Sequence edits at the interface of a nanobody and a SCO0607 family lipoprotein

The target is a SCO0607 family lipoprotein from Streptomyces atriruber, or possibly one domain of it. The binder is a nanobody of 126 residues, and both chains are numbered sequentially rather than by an antibody scheme. All complexes are computer models, so structures and binding outcomes alike are predictions, not measurements.

Target sequence: MEDATCGGGEYPVLRVGGGGSACQPDGEEPPKGYARYPEGKVPEHVGDKWDKYWSDHTLDKNGKIIRLKDGQ

Starting nanobody: QVQLQESGGGLVAAGGSLRLSCAASGNIFRISVTGWYRQAPGKERELVASIRSDGITNYADSVKGRFTISRDNAKNTVYLAMASLKPEDTAVYYCAASRWFSLTGVNLPARDMNYWGQGTQVTVSS

Predicted structure:
């Protein structure tokens, strides 16, 4: 229930312009195609409110929050 | 909340082909990686192939060049096309999915997967 999204030494990133998330090692910038989650909207545990929020939102290439299309 | 349903298993002669399907339903949110795993009797469940939401795929060495994983986002379905089947491919095949995975993690251990199907039997006769 309270499983962390990422293990120690990693931080969450989201796929820009599409669906998906991953964990990136601390000290490295997000890889091409991924960005840090905006401050205040970072998922910390699987299924928390921000994990659910980002299930239908993403970032555009300018960092603006946009909706994903219906995921079906 | 998320259900995975495998289909497409069965009995096939060596050298034959099958296509497995994994349909996801229920409270579907951002699945980041889907994998096919297999388990033969008396053996551990092993990763066969995976596909990330960004399209990157990975294959076990034993199936490279013979199996292809793909995804149809409109149907929320992941496929495993299996060709040149060998008796050693006989196993129960499971679909699994997760919302999170480590970019440095290369092997997608089964314990990290959030959702599992019930499995479909593939039997390859000699």
């Amino acid at each position: 229930m309270e499983d962390a999204t990422c293990g120690g030494g990693e931080y969450p990133v989201l796929r820009v312009g599409g669906g998906g998330s991953a964990c990136q090692p601390d000290g490295e910038e997000p890889p091409k195609g991924y960005a840090r989650y905006p401050e205040g909207k970072v998922p910390e545990h699987v299924g928390d409110k921000w994990d659910k929020y980002w299930s239908d939102h993403t970032l555009d290439k300018n960092g603006k929050i946009i909706r994903l299309k219906d995921g079906q | 909340q998320v259900q995975l349903q495998e289909s497409g298993g069965g009995l096939v002669a060596a050298g034959g082909s099958l296509r497995l399907s994994c349909a996801a339903s229920g409270n579907i949110f951002r699945i980041s990686v889907t994998g096919w795993y297999r388990q033969a009797p008396g053996k551990e469940r092993e990763l066969v192939a995976s596909i990330r939401s960004d399209g990157i795929t990975n294959y076990a060495d034993s199936v490279k060049g013979r199996f292809t994983i793909s995804r149809d986002n409109a149907k929320n379905t992941v496929y495993l096309a299996m060709a040149s089947l060998k008796p050693e491919d006989t196993a129960v095949y499971y679909c699994a999915a997760s919302r999170w995975f480590s970019l440095t993690g290369v092997n997608l251990p089964a314990r990290d997967m959030n959702y599992w199907g019930q499995g479909t039997q593939v039997t390859v006769s000699s």

The site centres on a target strand running from Gly19 to Pro25, with Arg15 and Tyr34 nearby and a helical stretch carrying Asp51, Trp54 and Ser55. In the starting model, the nanobody's CDR3 loop lies along the strand, CDR1 meets the strand and the helix, and CDR2 reaches the target's Arg15, Gly19 and Tyr34. Edits always refer to the binder. Each variant is built from and compared with the reference, the best design so far, which is initially the starting nanobody.

(1) S32K/S102T ranks far lower. In the reference, the binder's Ser32 rests against target Gly20 and hydrogen-bonds to target Ser21, while its Ser102 bonds to target Glu10. The variant has no reliable placement. A long lysine may fit poorly so close to the target backbone, but the added methyl of threonine could also matter.

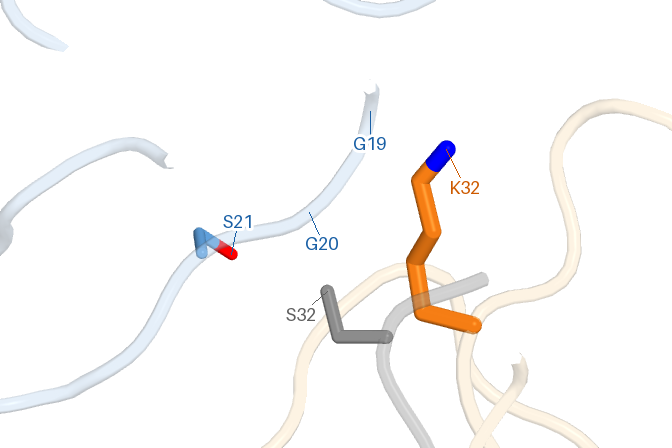
S32K beside target Gly19, Gly20 and Ser21, with the old side chain in gray, the new one in orange and target residues in blue. Each close-up shows one of several predicted models, with close polar atoms joined by dashes; the discussion ignores those that don't recur across predictions.

(2) With F29S/S32N, predicted affinity is much lower. Serine removes the CDR1 ring that lay against target Ser55, and asparagine puts a larger polar group where the binder's Ser32 met the strand. The model settles on no dependable arrangement, leaving lost packing and crowding as possible causes.

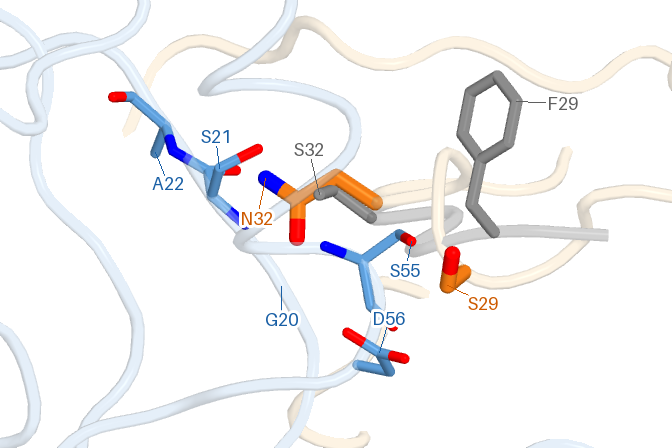
F29S/S32N laid onto the reference pose, near target Gly20, Ser21, Ala22, Ser55 and Asp56.

(3) F29W/F101L is expected to be a much weaker binder. The ring beside target Ser55 grows, while CDR3 loses the ring of Phe101, a residue that covered target Ala22 and formed a backbone hydrogen bond with target Cys23. Leucine can in principle keep that bond, but the docking is too uncertain to tell.

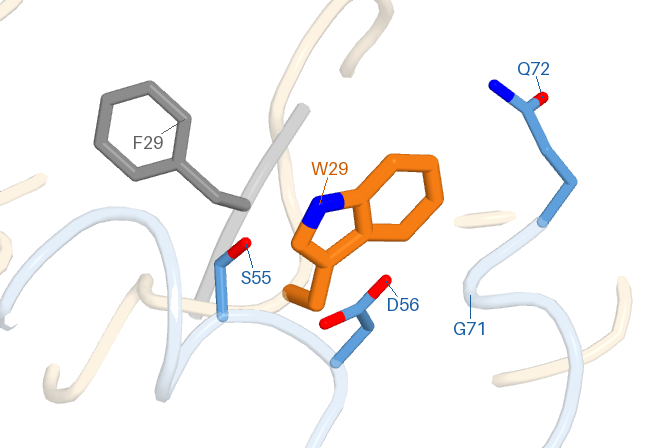
F29W laid onto the reference pose, with target Ser55, Asp56, Gly71 and Gln72.

(4) Computed binding goes down sharply for S32R/F101I, and no trustworthy complex emerges. Arginine is another long, charged replacement for the small serine facing target Gly20 and Ser21, which suggests limited room there. The branched isoleucine may also sit differently over target Ala22.

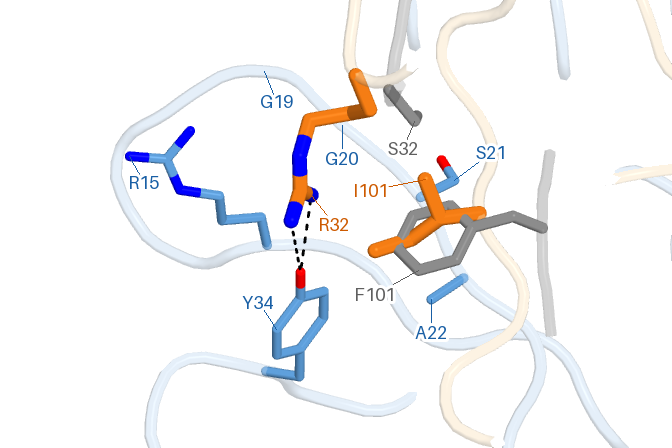
S32R/F101I with target Arg15, Gly19 to Ala22, and Tyr34.

(5) F29S/S32Y/W100F ranks far below the reference. The binder's Trp100 fills a pocket lined by target Thr5, Cys6, Pro12, Ser21 to Cys23, Tyr37 and Pro43, and hydrogen-bonds to target Asp51. Phenylalanine is smaller and has no ring NH to donate. CDR1 also loses one ring and gains another beside the strand, so the resulting uncertain placement cannot be traced to one edit.

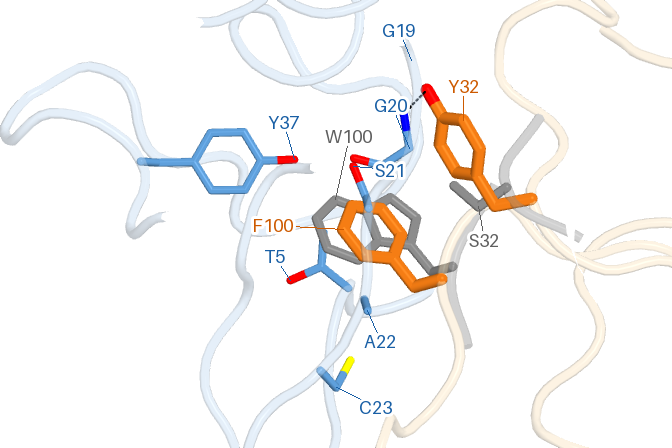
W100F and S32Y among target Thr5, Gly19 to Cys23, and Tyr37.

(6) The modelled interface deteriorates severely with W100T/F101S. Two neighbouring CDR3 aromatics become small polar residues, and the nanobody finds no convincing position. The likely cost is the nonpolar surface that filled the target pocket and covered its Ala22.

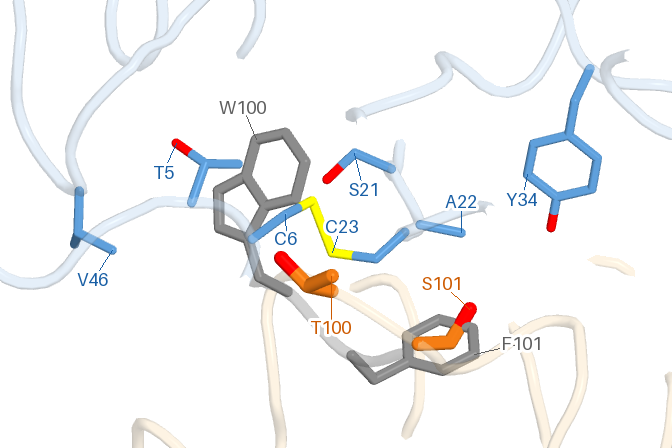
W100T/F101S with target Thr5, Cys6, Ser21 to Cys23, Tyr34 and Val46.

(7) For S53W/D54T/F101R, predicted affinity is far lower. In CDR2, Ser53 had hydrogen-bonded to target Arg15 and Gly19, and Asp54 had leaned on Arg15 while bonding to target Tyr34. The edits add bulk, remove a negative charge beside that arginine and put a positive one over target Ala22. Any of these might explain why the complex is poorly defined.

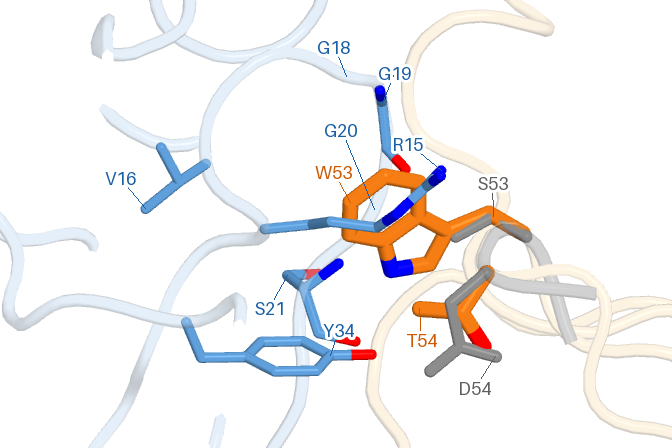
S53W/D54T laid onto the reference pose, near target Arg15, Val16, Gly18 to Ser21, and Tyr34.

(8) R30Y/R99E sends computed binding steeply down. The binder's Arg30 had hydrogen-bonded to the backbone of target Gly20 and Trp54, and its Arg99 had formed a salt bridge with target Asp51. Glutamate would plausibly repel that aspartate, although no reliable geometry is available to separate this from the tyrosine's effect.

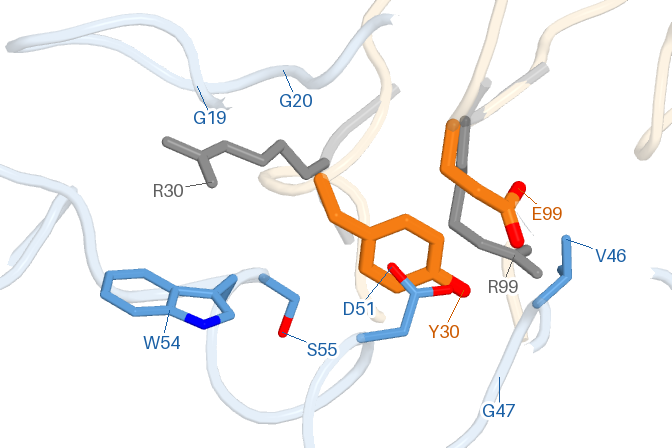
R30Y/R99E with target Gly19, Gly20, Val46, Gly47, Asp51, Trp54 and Ser55.

(9) R52T/R99F ranks lower. The binder's Arg52 only grazed target Tyr34, and threonine makes no lasting contact. Phe99 merely brushes target Ser21, giving up both the backbone bond there and the salt bridge to target Asp51. The binder's Arg30 takes over the salt bridge, but its Ser53 loses the bond to target Gly19, so the compensation appears incomplete.

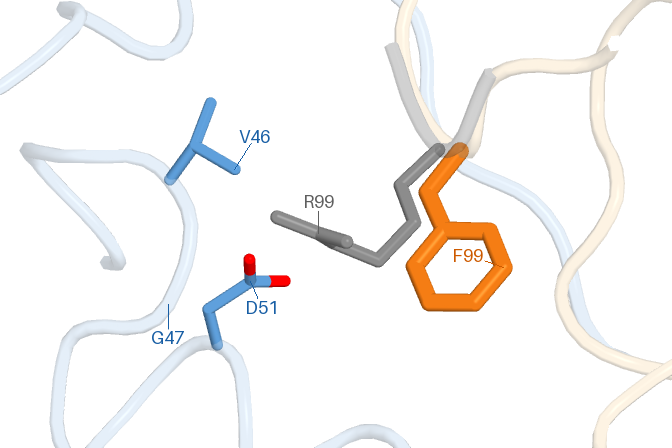
R99F near target Val46, Gly47 and Asp51.

(10) F101L/S102R is expected to be a weaker binder. Leu101 keeps the contacts with target Ala22 and Cys23 and adds a backbone bond to target Ser21. Arg102 replaces a hydrogen bond to target Glu10 with a salt bridge and also bonds to the backbone of target Ala4 and Thr5. These gains do not explain the decline, although the binder's Asp54 does lose its bond to target Tyr34. Since Leu101 still permits docking here, suspicion in variant 3 falls more on Trp29.

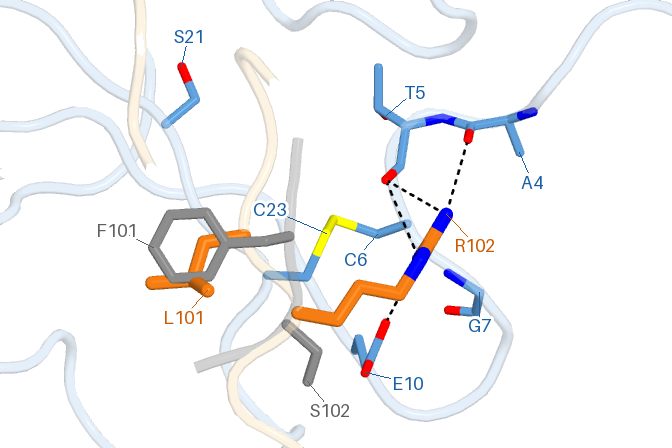
F101L/S102R with target Ala4 to Gly7, Glu10, Ser21 and Cys23.

(11) With D54N/S102F, the modelled interface deteriorates greatly and the binding mode becomes uncertain. Asparagine keeps the shape of the binder's Asp54 but removes its charge beside target Arg15. Phenylalanine cannot replace the serine's hydrogen bond to target Glu10. Both edits plausibly cost polar complementarity.

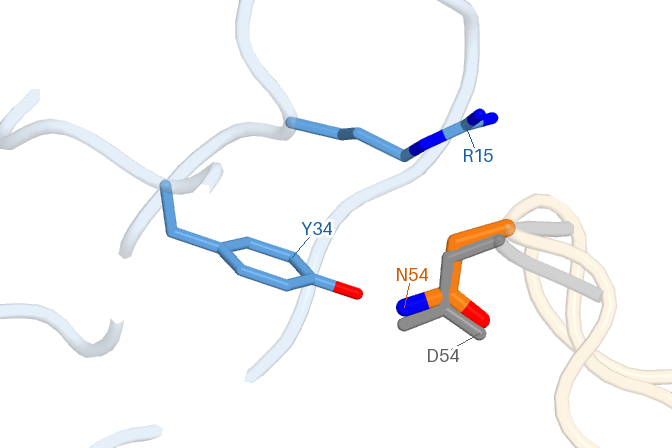
D54N laid onto the reference pose, beside target Arg15 and Tyr34.

(12) Predicted affinity is lower for F29S/W100F/F101Y. Ser29 scarcely reaches target Ser55. Phe100 stays in the pocket and meets target Val46, but loses target Cys6, Ala22 and Cys23 and the bond to Asp51. Tyr101 keeps the old contacts and adds a hydrogen bond to target Tyr34, evidently not enough to compensate. Because this complex holds together with F29S and W100F, the position 32 edits look more likely to have disrupted variants 2 and 5.

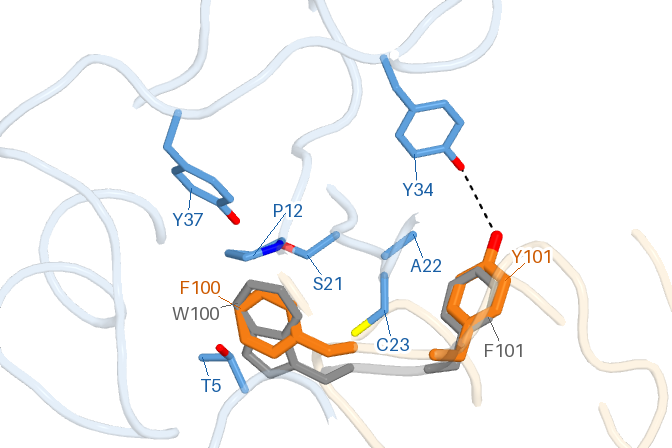
W100F/F101Y with target Thr5, Pro12, Ser21 to Cys23, Tyr34 and Tyr37.

(13) F29L/R99Q/F101M ranks about level with the reference, which is retained. Leu29 lies against target Leu68 and Lys69 instead of Ser55, and Met101 preserves the contacts with target Ala22 and Cys23. Gln99 gives up the salt bridge to target Asp51 and only skims target Ser21. New nonpolar packing may offset the lost charge pair.

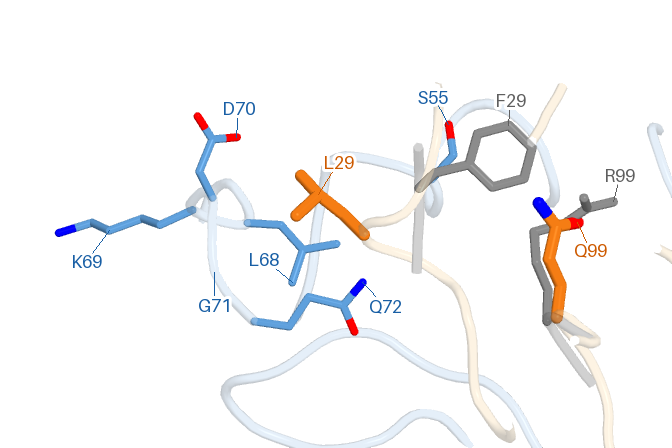
F29L and R99Q, with the old binder laid onto the new pose, shown with target Ser55 and Leu68 to Gln72.

(14) Computed binding goes up with F29L/R30Q, which becomes the reference. Leu29 again meets target Leu68, a natural partner for an aliphatic side chain, and the binder's Trp100 gains packing against target Asp51. Gln30 loses the arginine's bonds to target Gly20 and Trp54 and keeps only a faint contact with Ser55. The leucine pairing is a plausible source of the gain, but neither edit is tested alone.

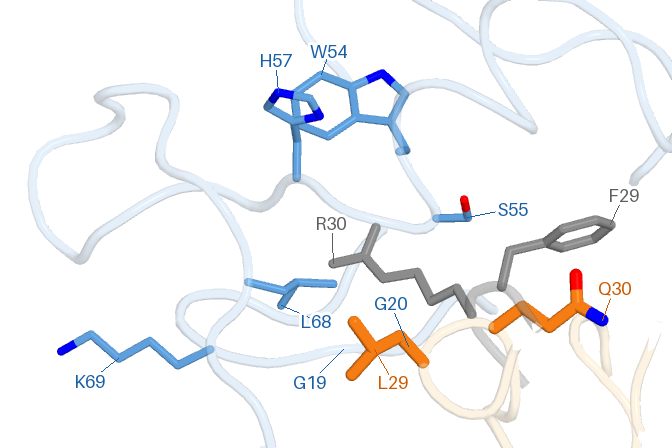
F29L/R30Q with target Gly19, Gly20, Trp54, Ser55, His57, Leu68 and Lys69.

(15) S32N/W100F ranks far lower than the new reference and yields no credible docking. The edits enlarge the residue against target Gly20 and Ser21 and remove the indole that both contacts and hydrogen-bonds to target Asp51. Each has already appeared in lower-ranking variants, and both may contribute.

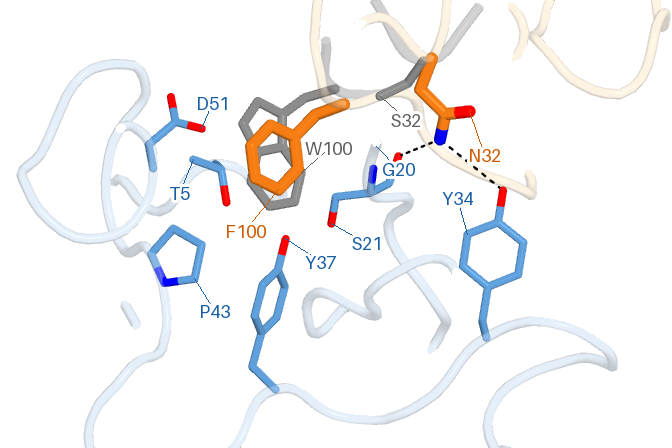
S32N/W100F with target Thr5, Gly20, Ser21, Tyr34, Tyr37, Pro43 and Asp51.

(16) R52K/S53G/R99K is expected to be a far weaker binder, with no well-defined placement. In this reference, the binder's Arg99 lies against target Asp51 and Ser55 and engages both the side chain and backbone of Asp51. Lysine keeps the charge but offers fewer hydrogen-bonding directions. In CDR2, Arg52 had little contact to lose, whereas glycine may loosen the loop where Ser53 held target Arg15 and Gly19.

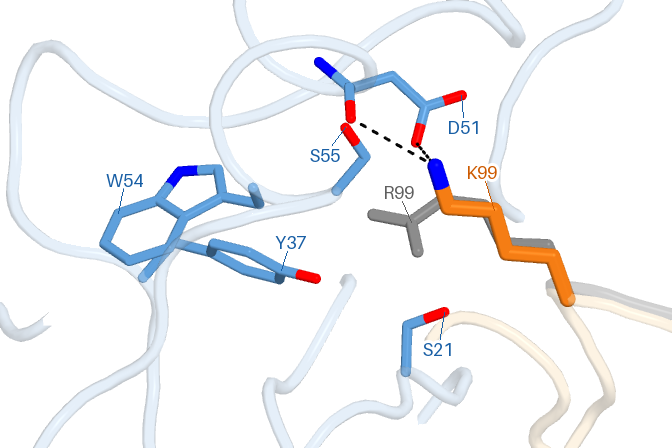
R99K with target Ser21, Tyr37, Asp51, Trp54 and Ser55.

(17) D54Q/L103Y makes the modelled interface deteriorate sharply, and the nanobody shifts. Gln54 holds neither target Arg15 nor Tyr34. The binder's Leu103 had nestled against target Ala22 to Gln24 and Pro31, with a backbone bond to Cys23; tyrosine, perhaps too large, only skirts these residues. The binder's Ser53 also loses its bonds and its Ser32 leaves target Gly20. New bonds from its Gln30 to target Ser55 and its Arg99 to target Ser21 do not make up the difference.

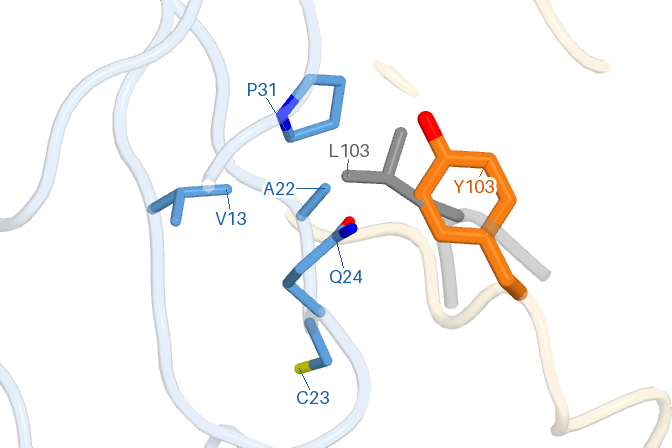
L103Y with target Val13, Ala22 to Gln24, and Pro31.

(18) For Q30R/I31T/T104S, predicted affinity is higher, and this variant becomes the reference. The restored Arg30 takes up a new role, bonding to the backbone of target Lys69 and lying against target Gln72. Thr31 rests on target Gly20, where isoleucine had no persistent contact, while the binder's Ser32 lets go of Gly20 and Ser21. Ser104 contacts target Pro25 as threonine did. The gain probably comes from the rearranged CDR1, though the edits are not separated.

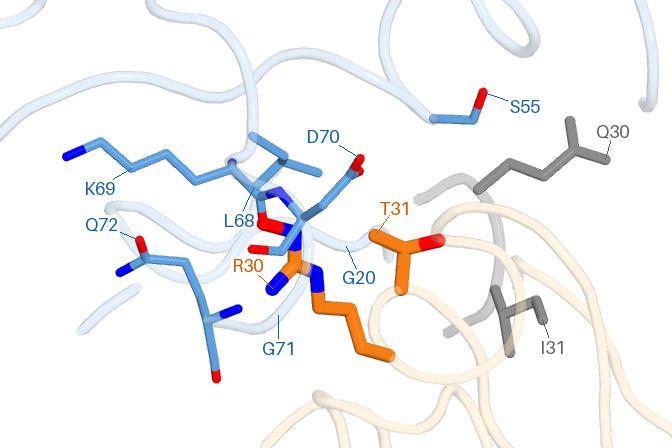
Q30R/I31T, with the old binder laid onto the new pose, near target Gly20, Ser55 and Leu68 to Gln72.

(19) With S53Y/D54S/F101V, computed binding goes down heavily. Tyr53 bonds to target Arg15 and Tyr34 and lies against Arg15 and Gly20, but Ser54 loses the aspartate's contacts. Val101 keeps the backbone bond to target Cys23 without covering Ala22. The binder's Leu103 also loses packing against target Cys23 and Gln24, and its Ser104 leaves target Pro25. The gains at position 53 thus seem outweighed by losses beside it and along CDR3.

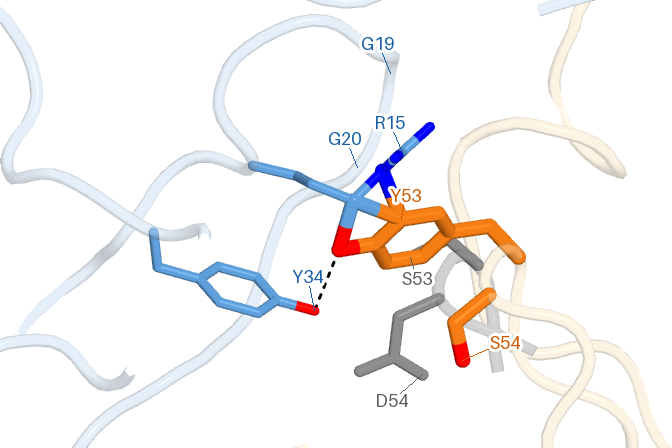
S53Y/D54S with target Arg15, Gly19, Gly20 and Tyr34.

The best design overall is variant 18, which differs from the start by F29L/I31T/T104S, with position 30 back to arginine. It ranks far higher than the starting nanobody, and its interface is predicted with confidence.

Final nanobody: QVQLQESGGGLVAAGGSLRLSCAASGNILRTSVTGWYRQAPGKERELVASIRSDGITNYADSVKGRFTISRDNAKNTVYLAMASLKPEDTAVYYCAASRWFSLSGVNLPARDMNYWGQGTQVTVSS

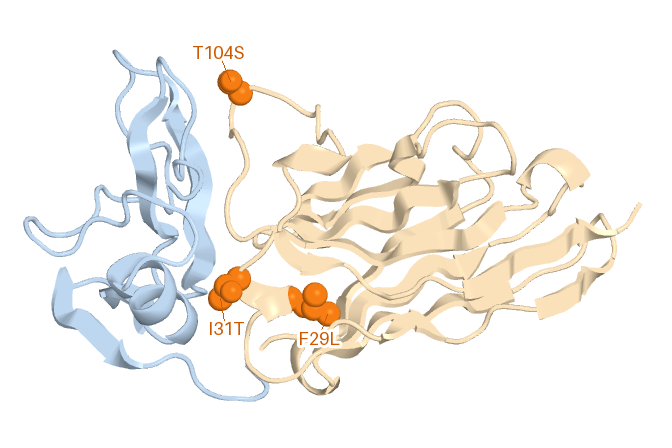
The whole final complex, with the target in pale blue, the binder in pale orange and side chains that differ from the start as orange spheres.

Although edits were only tested in combination, the predictions favor a CDR3 that follows the target strand, with binder positions 101 and 103 hydrogen-bonded through their backbones to target Cys23. They favor Trp100 for the pocket and its bond to target Asp51, a sizeable nonpolar residue at 101 over target Ala22, and Leu103 against target Gln24 and Pro31. The preferred polar partners are the binder's Ser102 for target Glu10, its Arg99 for target Asp51, and its Ser53 and Asp54 for target Arg15 and Tyr34. The salt bridge from position 99 can, however, be lost in a variant that ranks level.

In CDR1, the predictions favor Leu29, Arg30 and Thr31, with the binder reaching the target loop from Leu68 to Gln72. In the final model, the binder's Asn27, rather than Leu29, contacts target Leu68 and also bonds to target Asp56, while framework Asn73 joins Arg30 against target Gln72. Position 32 appears best kept small, even though its own contacts prove dispensable. The changes to avoid are those that recur in lower-ranking variants: enlarging the binder's Ser32, shrinking its Trp100, and replacing its Ser53, Asp54 or Ser102, even when the substitute offers new hydrogen bonds.